How does a small protein hold on to a surface crowded with charge? Our site, on an exonuclease from Nakamurella, mixes carboxylates and arginines with a few hydrophobic side chains and the edge of a strand. A binder has to cover it while compensating the polar groups it takes away from water.

The target sequence: MRADLPGARTRAEQFDQAVLDAAAEMELRWPKDIASIDFAVDDVPPVPAGPIVPHQDIVLDGGVPLTRFTPPGVDSRGRATRARIVVYRRPLELRAGDSGDLADLVAEVLAEQISAVLGGGDAG

Our starting design, a 68-residue minibinder: SNKMREYLVKYDVDYEKNGQEEVEEYEERIRVPESERFRFLSEIREEKKKKYGDNFIVFLKKVEEIDQ

The two are predicted to dock like this:
């Protein structure tokens, strides 16, 4: 196990770093809006019951979600929930392939998701 | 950089219990080298796997460096 070496990174850690760096970049571009959005990484999107219809809350590649936005709301227990974006690791890794540009792709797709949500919503 | 930094990390764990979606909120102070901030997320997942198994998601709410 190489987890105790400072420079060694697993593929999952490389992806986590890319998402954290991208989120920091998005905070510079949209500082007030990003403060209210929670971020997560998941390996694969949920299996849909049917075809996913294009929507401002989902960035798709060939019908496969790369990211998904969930607006703020109320959970099943009546508690307020914050806005969320989930970034899906496996589809993004597949799209990046062996190029080594995974970090740039993550930042691009995250920016696309945030732009779609903010541009699709009315200005406050 | 090998300088240790302390972060206040607020996060939620979404999981399923008895067929119901559940959320547990966490707030932790984590010390890591500045160049290795990614490690707190992987460490959180390893720790939470012991409690929640394989079916959970960590949502980062806030990662803030603690000033001295």
């Amino acid at each position: 196990m190489r987890a105790d070496l400072p420079g060694a990174r697993t593929r999952a850690e490389q992806f986590d770093q890319a998402v954290l760096d991208a989120a920091a970049e998005m905070e510079l571009r949209w500082p007030k809006d990003i403060a209210s959005i929670d971020f997560a990484v998941d390996d694969v999107p949920p299996v849909p019951a049917g075809p996913i219809v294009p929507h401002q809350d989902i960035v798709l590649d060939g019908g496969v979600p790369l990211t998904r936005f969930t607006p703020p709301g109320v959970d099943s227990r009546g508690r307020a929930t914050r806005a969320r974006i989930v970034v899906y690791r496996r589809p993004l890794e597949l799209r990046a392939g062996d190029s080594g540009d995974l970090a740039d792709l993550v930042a691009e797709v995250l920016a696309e998701q945030i732009s779609a949500v903010l541009g699709g919503g009315d200005a406050g | 950089s090998n300088k240790m930094r302390e972060y206040l990390v607020k996060y939620d764990v979404d999981y399923e219990k008895n067929g119901q979606e559940e959320v547990e909120e966490y707030e932790e102070r984590i010390r890591v080298p500045e160049s290795e901030r990614f490690r707190f997320l992987s460490e959180i997942r390893e720790e939470k796997k012991k409690k929640y198994g394989d079916n959970f998601i960590v949502f980062l709410k806030k990662v803030e460096e603690i000033d001295q």

All the structures and binding outcomes here are computational estimates, and none has been measured.

The binder presents a helix to the target's helix around Asp16, and pairs a strand with the backbone of target Phe39. We compare each variant with the baseline, the best design so far.

## Lysine at 41

We begin with binder Leu41 to Lys, which is predicted to bind far more weakly. Leucine packs against target Asp16, so a positive charge might look attractive, yet the variant has no reliable docking position. Perhaps lysine is too costly to bury here.

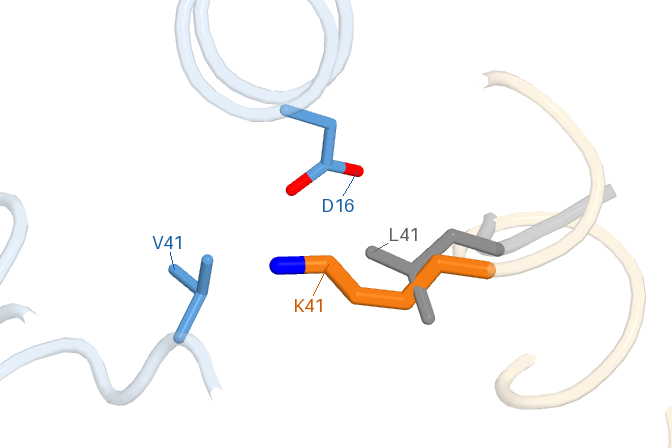
Leu41 to Lys, overlaid on the baseline pose near target Asp16 and Val41, with the old side chain gray, the new one orange and target residues blue. Only one of the repeated predictions is pictured each time, with dashes for its possible hydrogen bonds; a bond that most other predictions lack is treated as absent in the text.

## Positions 21 and 61

Binder Glu21 to Asp with Lys61 to Leu greatly reduces predicted binding. In the baseline, Glu21 grazes target Ser76 and Lys61 lies against target Asp38. The model cannot place the variant with confidence. Removing a positive charge beside a carboxylate may hurt, but we cannot separate the two mutations.

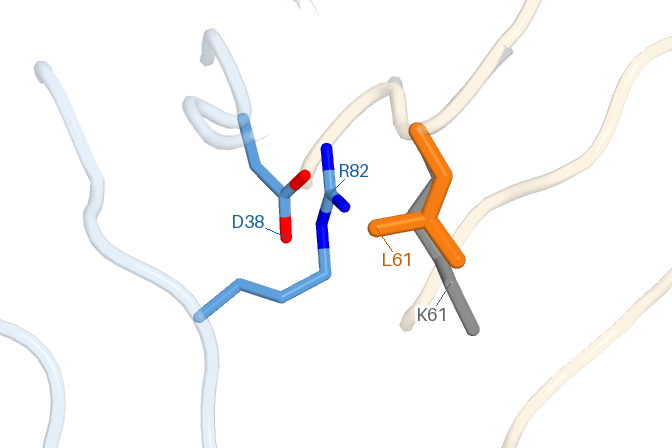
Lys61 to Leu, with target Asp38 and Arg82.

## Positions 36 and 45

With binder Glu36 to Asp and Arg45 to Ile, predicted affinity decreases. Asp36 gains a salt bridge to target Arg9 but sits near the like-charged target Glu13. Isoleucine gives up arginine's salt bridge to target Asp16 and only brushes the surface. Either change could contribute.

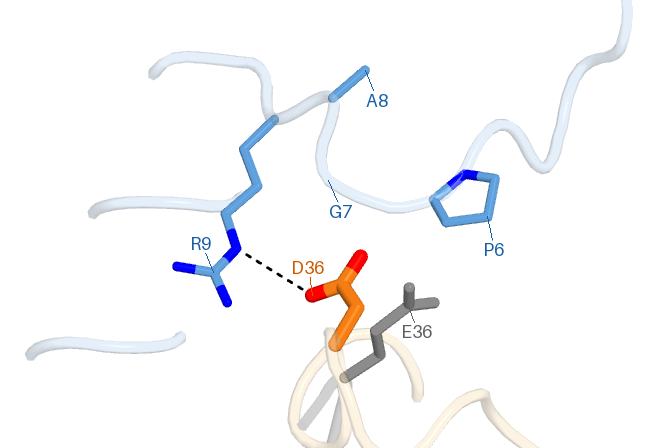
Glu36 to Asp, beside target Pro6, Gly7, Ala8 and Arg9.

## Positions 22 and 36

Binder Glu22 to Arg plus Glu36 to Ala underperforms in silico. The salt bridge from Glu22 to target Arg77 disappears, while position 36 makes no lasting contact before or after. The charge reversal is the likelier cause, though it is not tested alone.

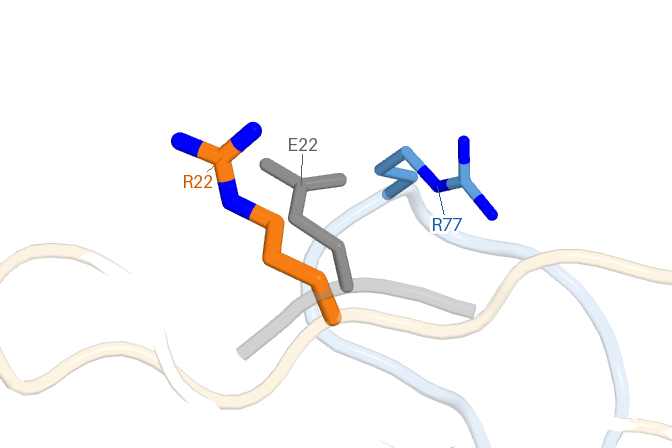
Glu22 to Arg, with target Arg77.

## Positions 42 and 45

Combining binder Ser42 to Tyr and Arg45 to Asn gives a much poorer predicted binder, with no dependable placement. A bulky ring replaces a serine that just reaches target Glu13 and Asp16, and the charge that paired with Asp16 is gone. Crowding, lost attraction or both could be responsible.

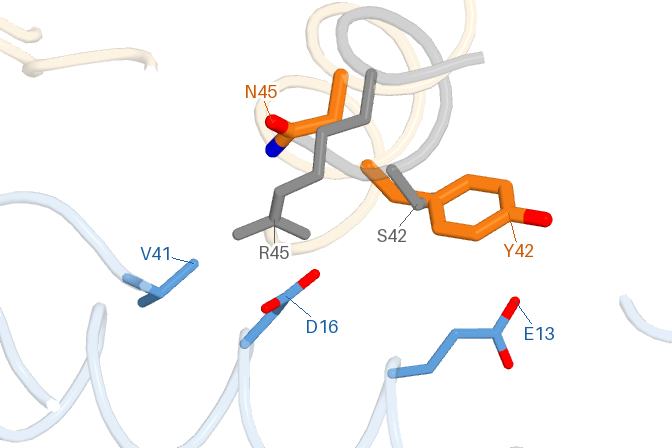
Ser42 to Tyr and Arg45 to Asn, with target Glu13, Asp16 and Val41.

## Methionine at 45

Now take binder Arg45 to Met alone. Predicted affinity falls sharply, and the docking becomes uncertain. Methionine is long and flexible but cannot form a salt bridge with target Asp16, which suggests that the charge matters. Why the earlier isoleucine variant suffers less is unclear.

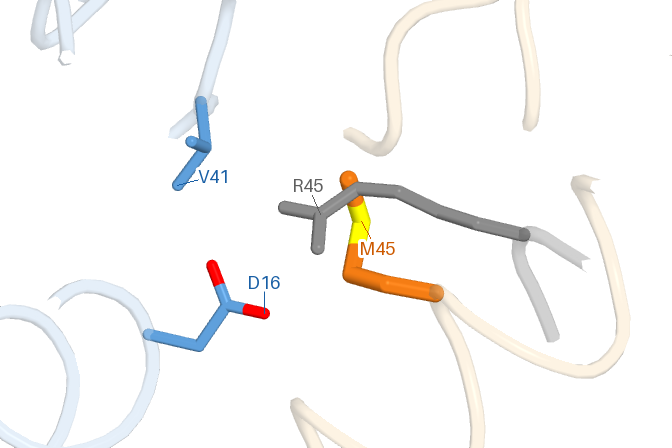
Arg45 to Met, with target Asp16 and Val41.

## Histidine at 36

Binder Glu36 to His leaves predicted binding essentially unchanged. Neither side chain holds a steady contact from this loop, although binder Phe38 trades target Arg9 and Glu13 for Leu20. We keep the glutamate.

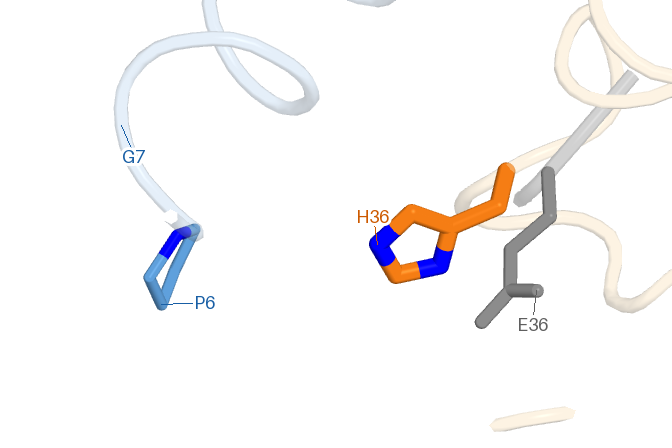
Glu36 to His, near target Pro6 and Gly7.

## Tyrosine at 41

Binder Leu41 to Tyr is predicted to bind far more tightly. Where leucine packs only on target Asp16, tyrosine also reaches target Leu20 and Val41 and hydrogen-bonds to the Val41 backbone. The pose shifts, bringing binder Phe38 onto target Leu20, Asp21 and Ala24. A ring with a polar tip seems well suited to hydrophobic surface bordered by backbone. We carry Tyr41 forward in the new baseline.

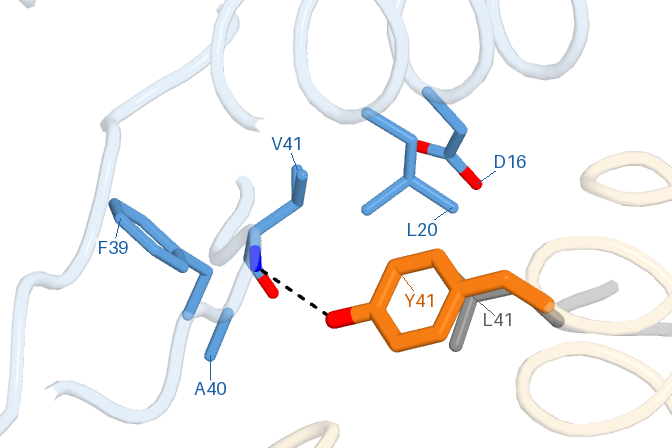
Leu41 to Tyr, with target Asp16, Leu20, Phe39, Ala40 and Val41.

## Lysine at 45

For binder Arg45 to Lys, predicted affinity is about the same. In this baseline, arginine bridges to target Asp16 and Asp43 and packs on target Val41. Lysine keeps only the Asp16 bridge, so that pairing is plausibly the important part. Arginine stays.

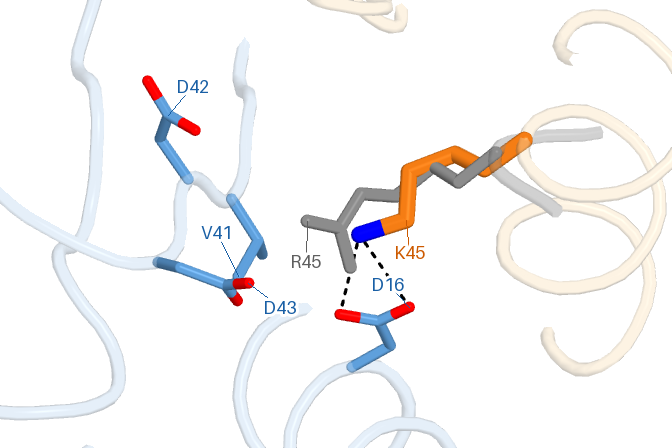
Arg45 to Lys, with target Asp16, Val41, Asp42 and Asp43.

## Methionine at 59

Binder Phe59 to Met underperforms by a wide margin in silico. Phenylalanine covers target Asp38, Ala40, Arg84 and Val86. Methionine misses Val86, and binder Asp12 loses its salt bridge to target Arg84. A flat ring probably covers this sheet better than a slender chain.

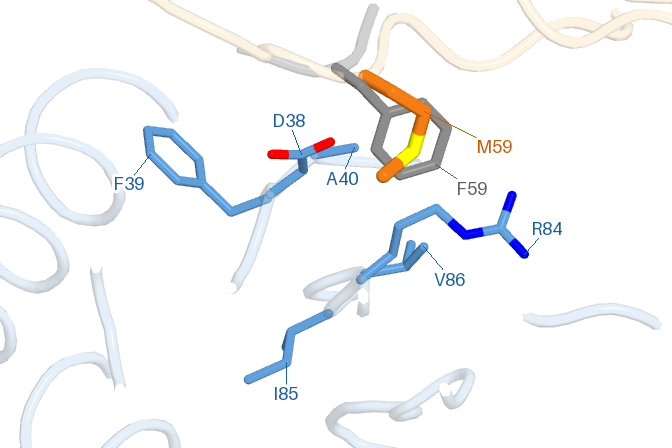
Phe59 to Met, with target Asp38, Phe39, Ala40, Arg84, Ile85 and Val86.

## Positions 28 and 41

Predicted binding is greatly reduced by binder Glu28 to Gln with Tyr41 to Leu. Position 28 makes no stable contact in either form. Leucine loses the backbone hydrogen bond and the packing on target Leu20 and Val41, and binder Phe38 returns toward target Arg9 and Glu13. This mirrors the earlier tyrosine result, pointing to position 41.

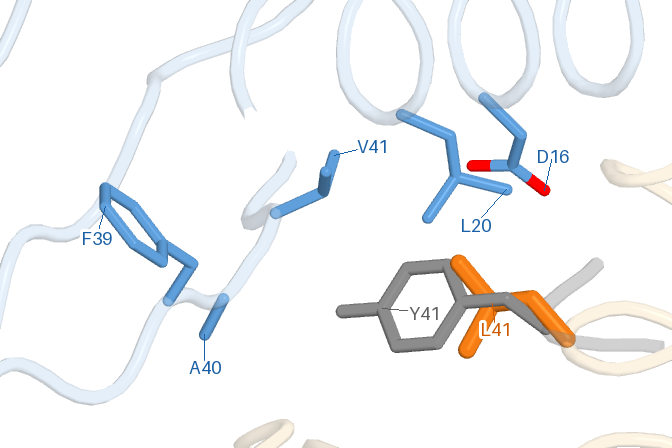
Tyr41 to Leu, with target Asp16, Leu20, Phe39, Ala40 and Val41.

## Positions 38 and 45

Binder Phe38 to Asn together with Arg45 to Met is predicted to bind much more weakly, and no convincing complex emerges. The pair removes both the ring lying on target Leu20 and Ala24 and the charge facing target Asp16 and Asp43. Since Met45 alone was very damaging in the starting design, we learn little about position 38.

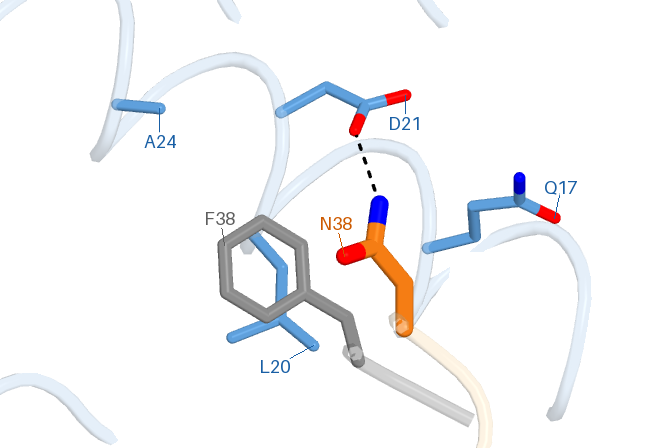
Phe38 to Asn, with target Gln17, Leu20, Asp21 and Ala24.

## Tryptophan at 41

Binder Tyr41 to Trp makes a far poorer predicted binder. The larger ring adds contacts with target Val19, Phe39 and Ala40, but loses the hydrogen bond to the target Val41 backbone. The pose also shifts, taking binder Phe38 off target Leu20, Asp21 and Ala24. Extra contact apparently cannot replace tyrosine's particular fit.

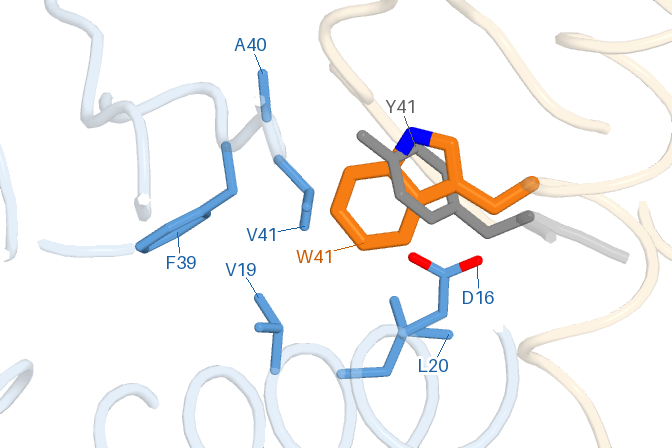
Tyr41 to Trp, with target Asp16, Val19, Leu20, Phe39, Ala40 and Val41.

## Positions 41 and 42

When binder Tyr41 to Trp comes with Ser42 to Thr, predicted affinity decreases. Tryptophan again lacks the backbone hydrogen bond, and the pose moves. Threonine keeps serine's hydrogen bond to target Asp16 but not its packing on target Glu13 and Asp16. The penalty is smaller than for tryptophan alone, for reasons the contacts leave open.

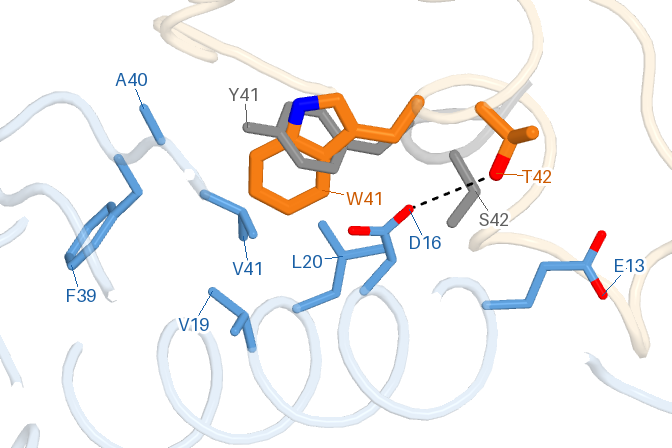
Tyr41 to Trp and Ser42 to Thr, with target Glu13, Asp16, Val19, Leu20, Phe39, Ala40 and Val41.

## Tyrosine at 60

With binder Leu60 to Tyr, predicted binding is strongly reduced. The backbone pairing with target Phe39 survives, but leucine's packing on target Leu20 is lost, and in the shifted pose binder Phe38 leaves Leu20 too. Tyrosine may be too bulky for this hydrophobic cluster.

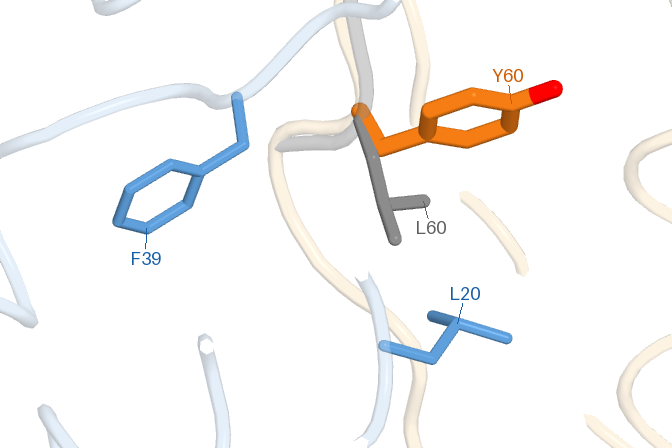
Leu60 to Tyr, with target Leu20 and Phe39.

## Positions 37 and 59

Binder Arg37 to Leu with Phe59 to Trp outperforms the baseline in silico. Position 37 has no persistent contact in either design. Tryptophan keeps phenylalanine's partners and adds target Phe39 and Ile85. Nearby, binder Asp12 switches its salt bridge from target Arg84 to Arg79, and binder Val23 packs on Arg79. The broader ring is a plausible explanation, but neither mutation is isolated, and we carry both forward.

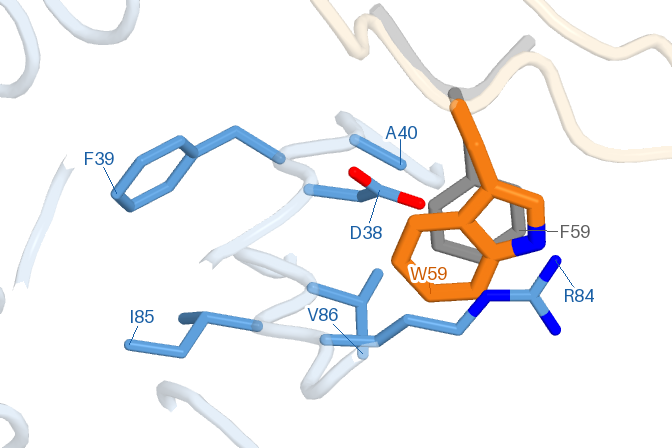
Phe59 to Trp, with target Asp38, Phe39, Ala40, Arg84, Ile85 and Val86.

## What the target asks for

The best design overall carries Arg37 to Leu, Leu41 to Tyr and Phe59 to Trp. It has a confidently modelled interface and is predicted to bind far more tightly than the start.

Its sequence: SNKMREYLVKYDVDYEKNGQEEVEEYEERIRVPESELFRFYSEIREEKKKKYGDNFIVWLKKVEEIDQ

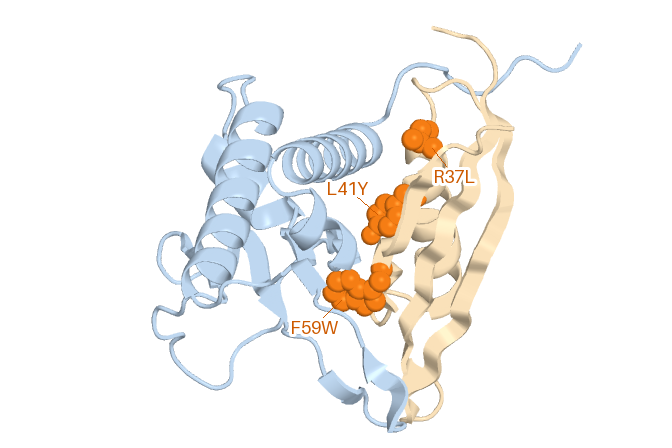
The final complex, with the target pale blue, the binder pale orange and the side chains that differ from the start as orange spheres.

On the binder's helix, the predictions favor tyrosine at 41, packing on target Leu20 and hydrogen-bonding to the target Val41 backbone. They favor arginine or lysine at 45, facing target Asp16. On the binder's strand, they favor an aromatic ring at 59, over target Ala40 and Val86, and leucine at 60, which joins binder Phe38 on target Leu20.

With less certainty, because they were changed only in pairs, they support keeping binder Phe38, a small hydroxyl side chain at 42, Glu22 opposite target Arg77 and Lys61 beside target Asp38.

The binder changes they disfavor are lysine, leucine or tryptophan at 41, an uncharged residue at 45, methionine at 59 and tyrosine at 60. In these models, a larger side chain is worth having only when its shape and polar groups suit the patch it covers.